User: The target is dihydroneopterin aldolase: MMDILFIDRLTVMAYIGINDWEKNCLQKLIFDLQLSCNTEFFEDHQSVVSYIDYTHVNQVILSLVSQKHFYLIEDVANLIANTLIEKFCIYWVRVKVNKPGAIHNACNVGICVERKNKTLLKSLKKS

The starting antibody Fv, with heavy (HC) and light (LC) chains each numbered sequentially, is: VH: EVTLKESGPALVKPTQTLTLTCTFSGFSLRTSNRAAGWIRQPPGKALEWLANIYVSIIKRYNPSLKNRLTISKDTSKNQVVLTMTNMDPVDTATYYCARARLDAFDVWGQGTMVTVSS VL: DIQMTQSPSSLSASVGDRVTITCLASEDIIIWLAWYQQKPGKAPKLLIYAASFLQSGVPSRFSGSGSGTDYTLTISSLQPEDFATYYCQQYDKYPFTFGGGTKVEIK

Here is the predicted structure of the unmutated complex.
Amino acid sequence: MMDILFIDRLTVMAYIGINDWEKNCLQKLIFDLQLSCNTEFFEDHQSVVSYIDYTHVNQVILSLVSQKHFYLIEDVANLIANTLIEKFCIYWVRVKVNKPGAIHNACNVGICVERKNKTLLKSLKKS
Amino acid sequence: EVTLKESGPALVKPTQTLTLTCTFSGFSLRTSNRAAGWIRQPPGKALEWLANIYVSIIKRYNPSLKNRLTISKDTSKNQVVLTMTNMDPVDTATYYCARARLDAFDVWGQGTMVTVSS
Amino acid sequence: DIQMTQSPSSLSASVGDRVTITCLASEDIIIWLAWYQQKPGKAPKLLIYAASFLQSGVPSRFSGSGSGTDYTLTISSLQPEDFATYYCQQYDKYPFTFGGGTKVEIK
Repeated sequence: MMDILFIDRLTVMAYIGINDWEKNCLQKLIFDLQLSCNTEFFEDHQSVVSYIDYTHVNQVILSLVSQKHFYLIEDVANLIANTLIEKFCIYWVRVKVNKPGAIHNACNVGICVERKNKTLLKSLKKS
Repeated sequence: EVTLKESGPALVKPTQTLTLTCTFSGFSLRTSNRAAGWIRQPPGKALEWLANIYVSIIKRYNPSLKNRLTISKDTSKNQVVLTMTNMDPVDTATYYCARARLDAFDVWGQGTMVTVSS
Repeated sequence: DIQMTQSPSSLSASVGDRVTITCLASEDIIIWLAWYQQKPGKAPKLLIYAASFLQSGVPSRFSGSGSGTDYTLTISSLQPEDFATYYCQQYDKYPFTFGGGTKVEIK
């Protein structure tokens, strides 16, 4: 059984894009995150429950997004998803990144990435 | 207050297997998937990372020590155990266990000095 | 393996001085850099994680900065208890590696 922690519309000002004017102009990025939380692991025939510190998740995301200029929003999304999987030991994440105003006639352009920790998921299947 | 304490032999002969135990107090290994690790420091030298354990099936080892290392958890005793085979005098060092926070080590044990000599 | 180069290897400073220690990674480690303080005969103590996050209980005179390959630990006003050896550590890629250390001595 997998509970989902939501962090909706996390707004960050970032340097993002391939155009020269974007190198000196902060732009809004909007993140919607879904994270598996409160999960059980089988460890020596005993379950281990873990909890996600969502305050740390927020702090790390802000630091990652601010650490450099990114060219593509998929690079931002992949970095965040991989970090959550690897550093926070989360088995499943969905990261949606929206760049408002990127297309003239659209409210948003965005990407949604989903990542799984296959090794941790195998530990859940042992029952 | 979280504390960690290493225990094991102070003296080991070359070729023997070293077993070190790290006992956690004030923190439960059973109710958390927090990572733990082992780090050593030869006298007067820099720190060297040995191994991390996240859950029993997710373990990482320093490849410079190849297949000499085994790390495990015993959640019933609130312990993490490191085994190192084929000890050599160059392995003489202080061995620390530590708890990880996003893979940085936020709580350390006092360390245990292990001398390898005939 | 990612090599961590600390500089200087040692420095002498007076109480109240601003001290800066640098750490250069041989590869991009994003932000995954920690700083530790170690006094003789004692275990290391975490000061900074993820390049710039201050560990709970660490005085605010300690700060970290950097991303990519270049990282800095700053002590804004050196105190008597700050004379120690400082180590950086990358934890982006296995194996995790430490710098050679910077010994901060009283002048």

All structures and effects of substitutions are computed predictions, not measurements.

Suppose LC I31M and LC D92Y are introduced together. What happens to binding?

Expert: It probably weakens sharply. LC Ile31 rests against target Leu64 and Gln67, while LC Asp92 only grazes target Lys87. The candidate cannot be placed reliably on the target, so its contacts are unknown, and neither substitution can be blamed alone.

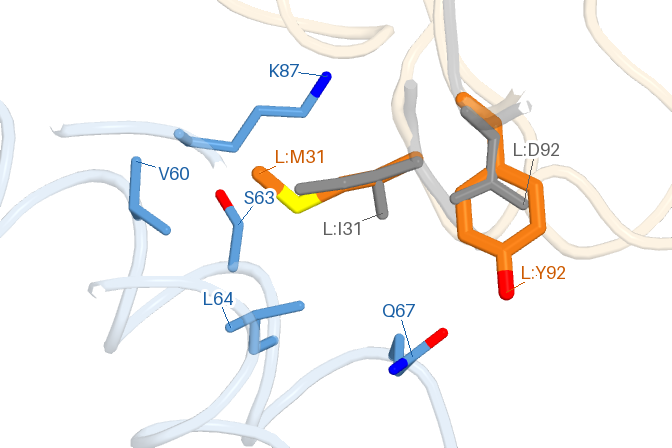
LC I31M and D92Y near target Leu64, Gln67 and Lys87, with old side chains gray, new ones orange and target residues blue. Throughout, dashed lines are the polar contacts of just the one model drawn; the text goes by what most predictions agree on, which may be fewer bonds.

User: Does HC I57Q retain, exceed or fall short of the starting design's binding?

Expert: It is predicted to fall short. HC Ile57 lies against target Thr119 and Ser123, whereas glutamine merely brushes Ser123. Neighboring HC Ser56 gains a hydrogen bond to target Ser123 but loses one, along with packing, at target Glu43. This helix seems to suit a nonpolar partner better.

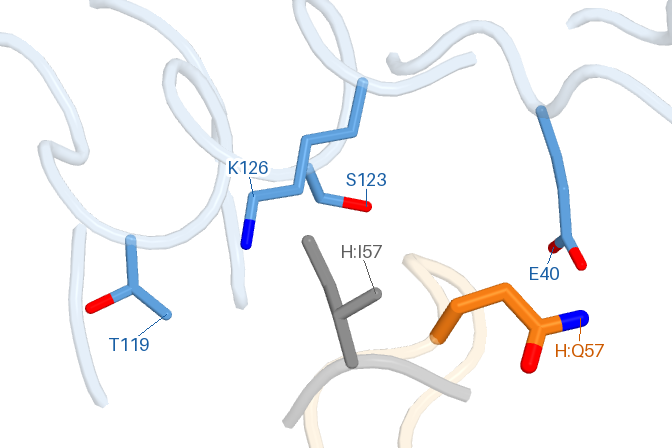
HC I57Q beside target Thr119 and Ser123.

User: Is the LC I31G candidate a stronger or weaker binder than the starting design?

Expert: Much weaker in the prediction, with no dependable binding position. Glycine removes the side chain that meets target Leu64 and Gln67 and may also loosen CDR-L1, suggesting that this isoleucine is an anchor.

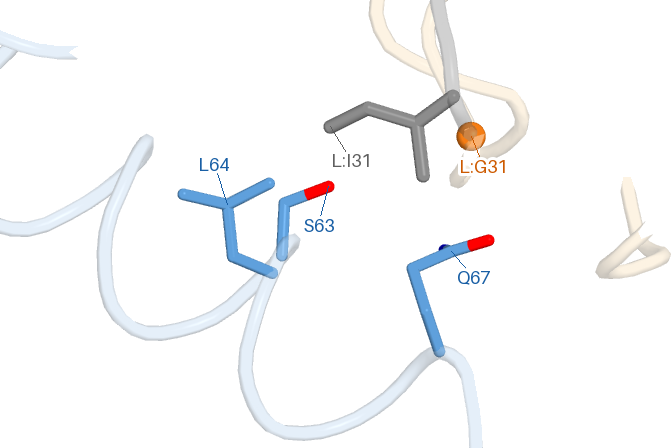
LC I31G beside target Ser63, Leu64 and Gln67.

User: Tell me whether HC Y54R with HC V55Y affects binding.

Expert: It seems to: predicted binding improves, making this the current lead. HC Arg54 contacts target Cys89, as tyrosine does. HC Tyr55 keeps valine's contact with target Phe41 and also reaches Cys89 and Leu120, while HC Asn33 leaves target Ser50. The larger ring may cover this hydrophobic patch better, but the gain belongs to the pair.

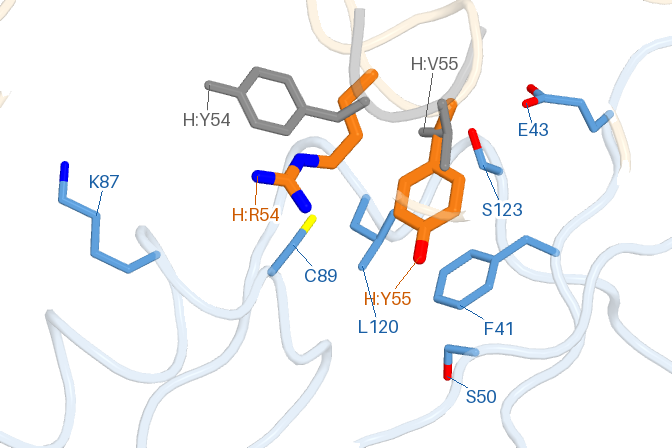
HC Y54R and V55Y near target Phe41, Cys89 and Leu120.

User: True or false: LC I31V with LC Y49Q would boost the current lead's affinity.

Expert: False; predicted affinity goes down. The shorter LC Val31 keeps target Gln67 but loses Leu64. LC Tyr49 packs against and hydrogen-bonds to target His56, whereas glutamine finds no stable partner. Either loss could matter, and new HC hydrogen bonds to the target backbone apparently do not compensate.

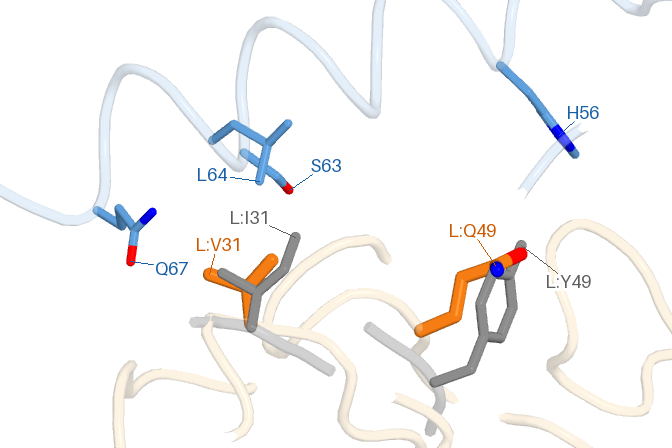
LC I31V and Y49Q near target His56, Leu64 and Gln67.

User: True or false: the HC R54W candidate binds less tightly than the current lead.

Expert: False; modelled binding is roughly equal, so arginine stays. Both side chains lie against target Cys89, which suggests that this contact does not require a positive charge.

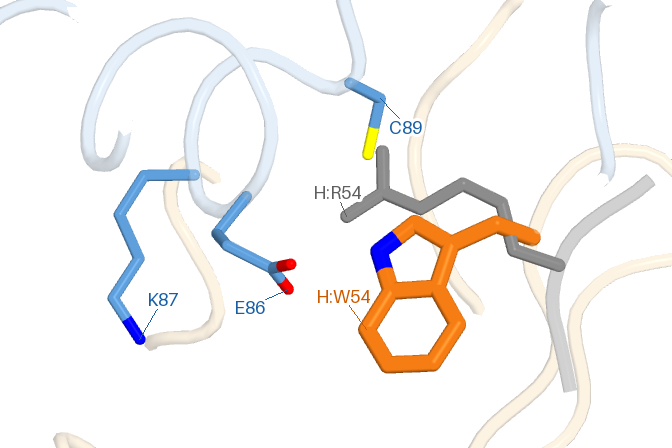
HC R54W near target Glu86, Lys87 and Cys89.

User: Suppose HC R30H is introduced. What happens to binding?

Expert: Probably little change at all, and the current lead stands. Histidine preserves arginine's packing and hydrogen bond with target Gln46 and adds a bond to the backbone of target Ser47. HC Tyr55 also reaches target Val48, but these additions bring no evident benefit.

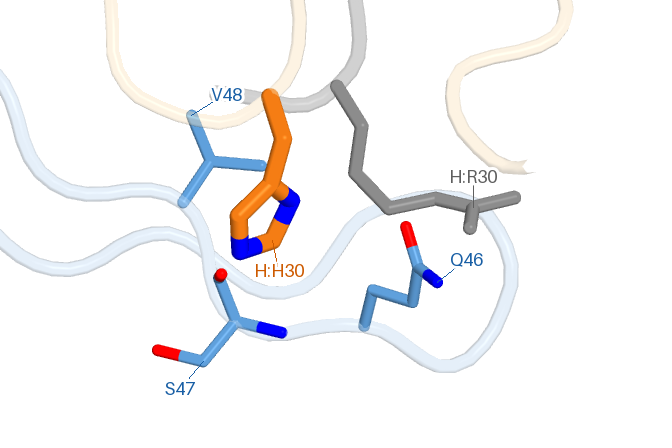
HC R30H beside target Gln46, Ser47 and Val48.

User: Determine whether HC L102Y retains, exceeds or falls short of the current lead's binding.

Expert: It is expected to retain it, and leucine stays. HC Leu102 touches target His56, Lys87 and Phe88; tyrosine keeps only His56 and Phe88. HC Arg101 gains a salt bridge to target Asp53, while LC Tyr49 loses its hydrogen bond to target His56, so gains and losses may cancel.

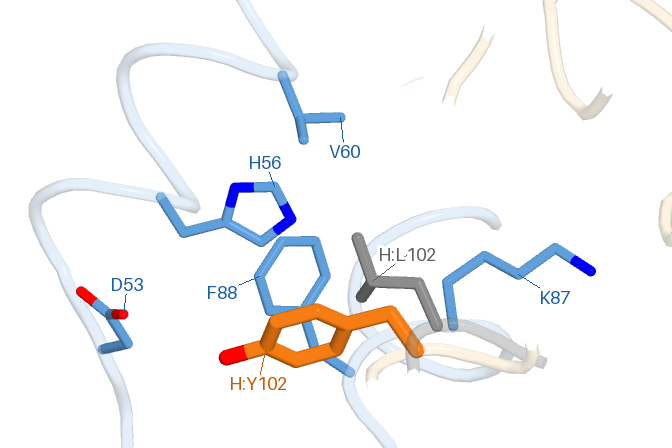
HC L102Y among target Asp53, His56, Lys87 and Phe88.

User: Is the LC D28Y candidate stronger or weaker than the current lead?

Expert: Neither; it is predicted to be about on par and is not kept. LC Asp28 skims target Lys68, whereas tyrosine hydrogen-bonds to target Gln67. LC Ile30 meanwhile loses contact with target Leu79, perhaps offsetting the new bond.

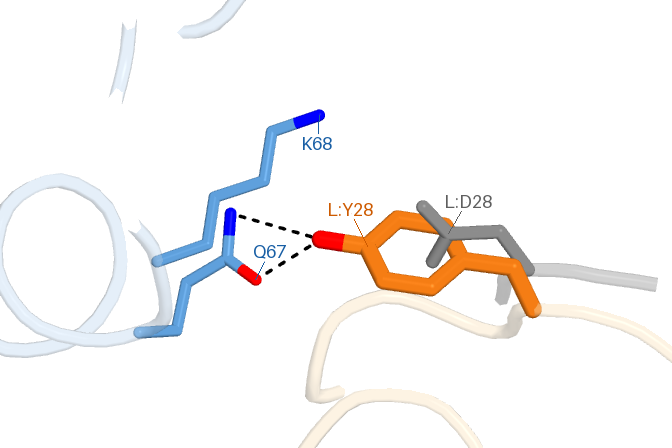
LC D28Y near target Gln67 and Lys68.

User: Tell me whether HC R54Y with LC Y49A affects binding.

Expert: It seems to: computed binding weakens. HC position 54 still meets target Cys89, but LC Ala49 lacks the ring and hydroxyl that engage target His56, and LC Ile30 leaves target Leu79. Both candidates lacking LC Tyr49 fare worse, hinting that it matters, though neither changes it alone.

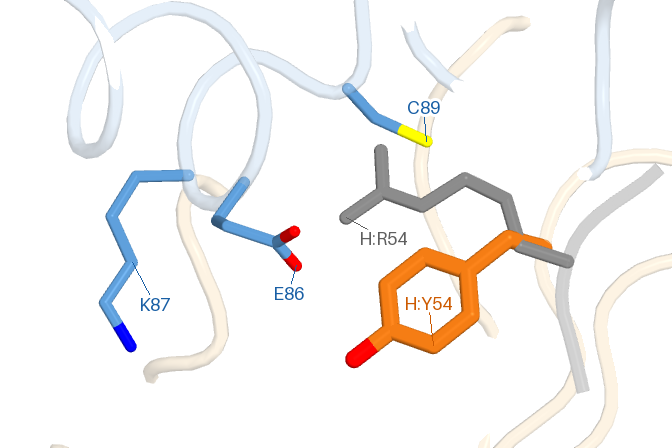
HC R54Y near target Glu86, Lys87 and Cys89.

User: True or false: HC L29F would boost affinity.

Expert: True, predicted affinity goes up, and this becomes the current lead. HC Leu29 has no lasting target contact, and phenylalanine only grazes target Val48. However, HC Tyr55 gains packing against target Glu43 and Val48, and HC Ile57 shifts from target Ser123 to Thr119. The benefit may be indirect, with the larger side chain repositioning nearby loops.

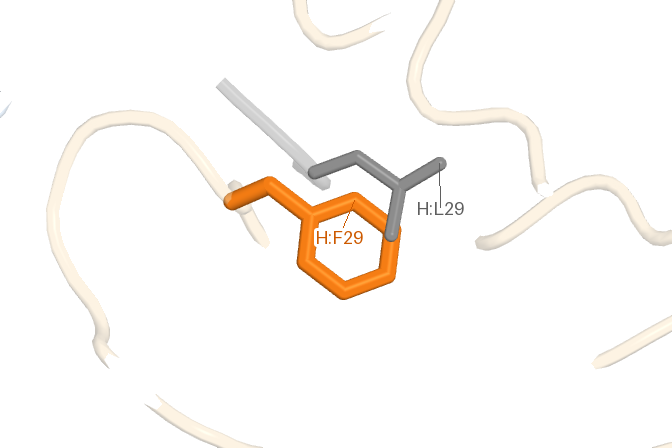
HC L29F, with no target residue close enough to be drawn.

User: True or false: the HC R30S candidate binds less tightly than the current lead.

Expert: False; predicted binding is roughly equal, and arginine stays. In this lead, HC Arg30 only brushes target Gln46, Val48 and Val49. Serine does much the same, so a long, charged side chain seems unnecessary here.

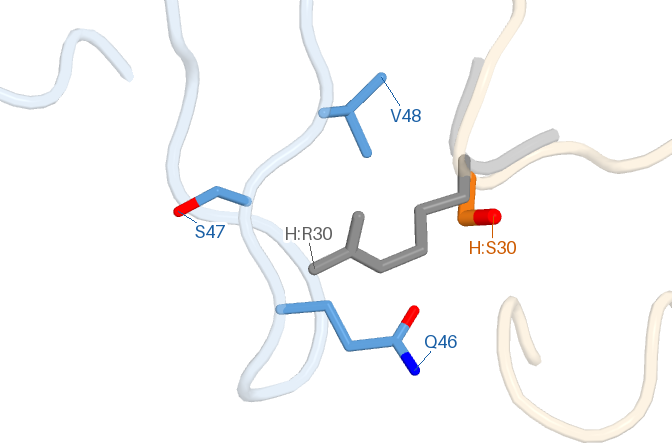
HC R30S beside target Gln46, Ser47 and Val48.

User: Suppose HC Y55F is introduced. What happens to binding?

Expert: Little change is expected, so tyrosine stays. Phenylalanine covers the same target residues, Phe41, Glu43, Val48, Cys89 and Leu120, suggesting that the ring does the packing and the hydroxyl is dispensable.

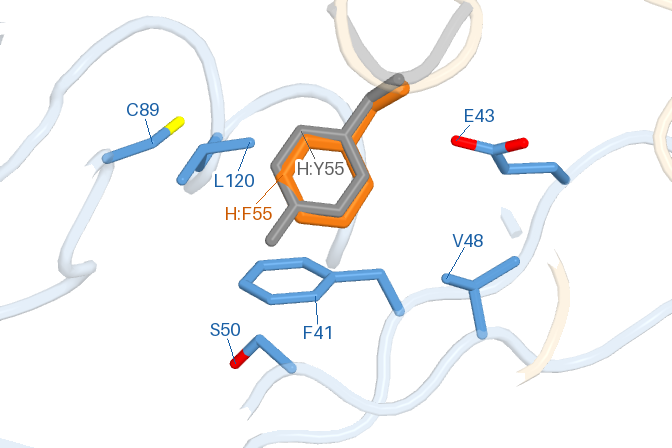
HC Y55F among target Phe41, Glu43, Val48, Cys89 and Leu120.

User: Determine whether HC R101I retains, exceeds or falls short of the current lead's binding.

Expert: It exceeds it in the prediction and becomes the current lead. Both side chains rest against target His56, so the contacts do not explain the gain. Possibly isoleucine provides that packing without the cost of partly burying a charge.

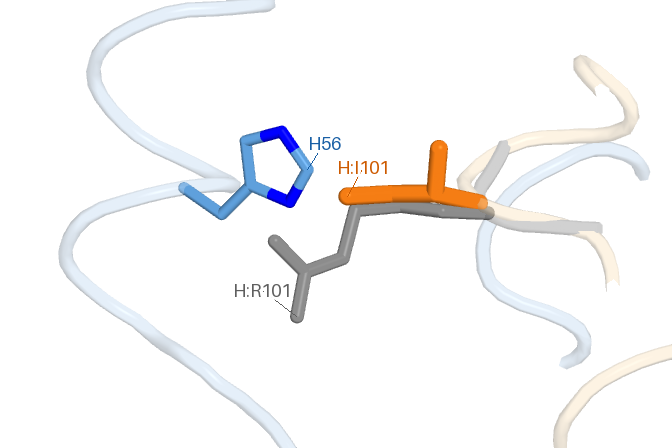
HC R101I beside target His56.

User: Is the HC D103L candidate stronger or weaker than the current lead?

Expert: Neither; modelled binding is about on par, and aspartate stays. Leucine gives up the salt bridge to target Lys87 but still lies against that residue, while HC Arg30 gains packing with target Gln46. Nonpolar contact with the lysine's long side chain may make up for the lost charge pairing.

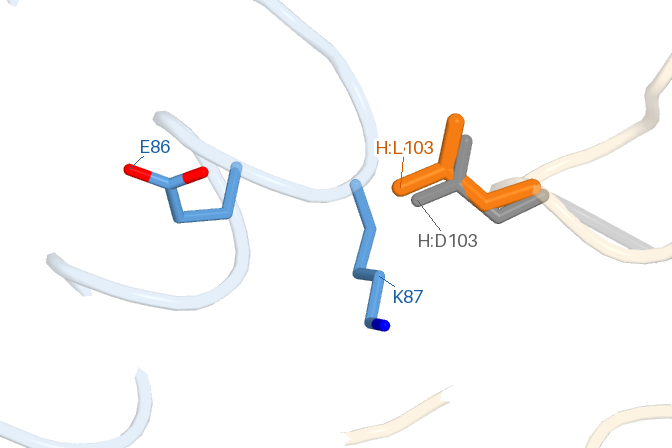
HC D103L near target Glu86 and Lys87.

User: Tell me whether HC R30Y with HC Y55L affects binding.

Expert: It doesn't appear to in the prediction, so neither is kept. HC Leu55 holds target Phe41 and Glu43 but loses Val48, Cys89 and Leu120. HC Tyr30 packs against target Gln46 and forms a backbone-to-backbone hydrogen bond with target Val49, which arginine hardly touches. The two effects may balance.

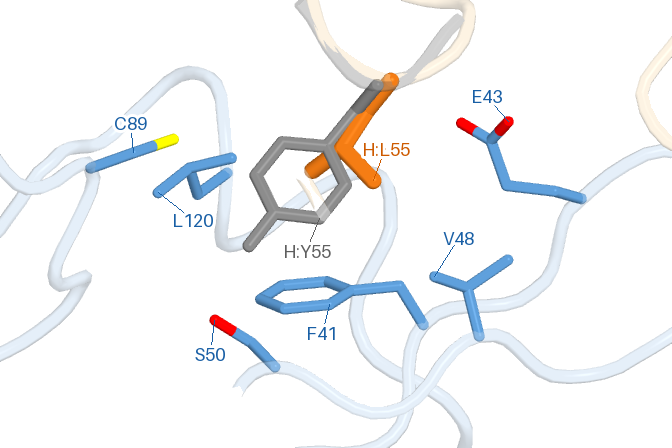
HC Y55L among target Phe41, Glu43, Val48, Cys89 and Leu120.

User: Which design comes out best overall?

Expert: The one carrying HC L29F, Y54R, V55Y and R101I, with LC unchanged. It is predicted to bind far better than the start, and its sequence is: VH: EVTLKESGPALVKPTQTLTLTCTFSGFSFRTSNRAAGWIRQPPGKALEWLANIRYSIIKRYNPSLKNRLTISKDTSKNQVVLTMTNMDPVDTATYYCARAILDAFDVWGQGTMVTVSS VL: DIQMTQSPSSLSASVGDRVTITCLASEDIIIWLAWYQQKPGKAPKLLIYAASFLQSGVPSRFSGSGSGTDYTLTISSLQPEDFATYYCQQYDKYPFTFGGGTKVEIK

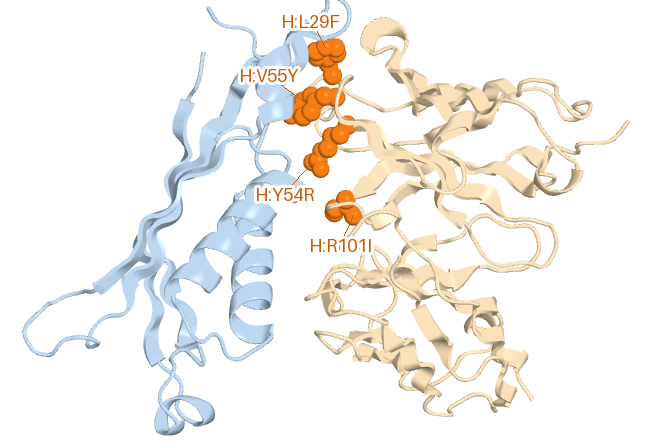
The final complex, with the target pale blue, the binder pale orange and side chains that differ from the start as orange spheres.

User: What does this target want from a binder?

Expert: The predictions favor hydrophobic packing across several patches. In CDR-H2, an aromatic ring at HC 55 gives the broadest coverage around target Phe41, Val48, Cys89 and Leu120, although leucine is tolerated alongside HC Tyr30. HC Ile57 and Ile58 meet the target helix at Thr119, and phenylalanine is favored over leucine at HC 29. In CDR-H3, isoleucine at HC 101 suits target His56 better than arginine, while leucine or tyrosine at HC 102 reaches target Phe88.

The predictions also favor keeping LC Ile31 against target Leu64 and Gln67, and probably LC Tyr49 against target His56. The rings of LC Trp32 and Phe53 pack around target Val60, though no candidate tests them.

The substitutions to avoid are glycine at LC 31, glutamine at HC 57 and, less certainly, those that remove the ring at LC 49. HC 30, 54 and 103 and LC 28 tolerate the single substitutions tried, and an extra hydrogen bond or salt bridge does not reliably improve predicted binding.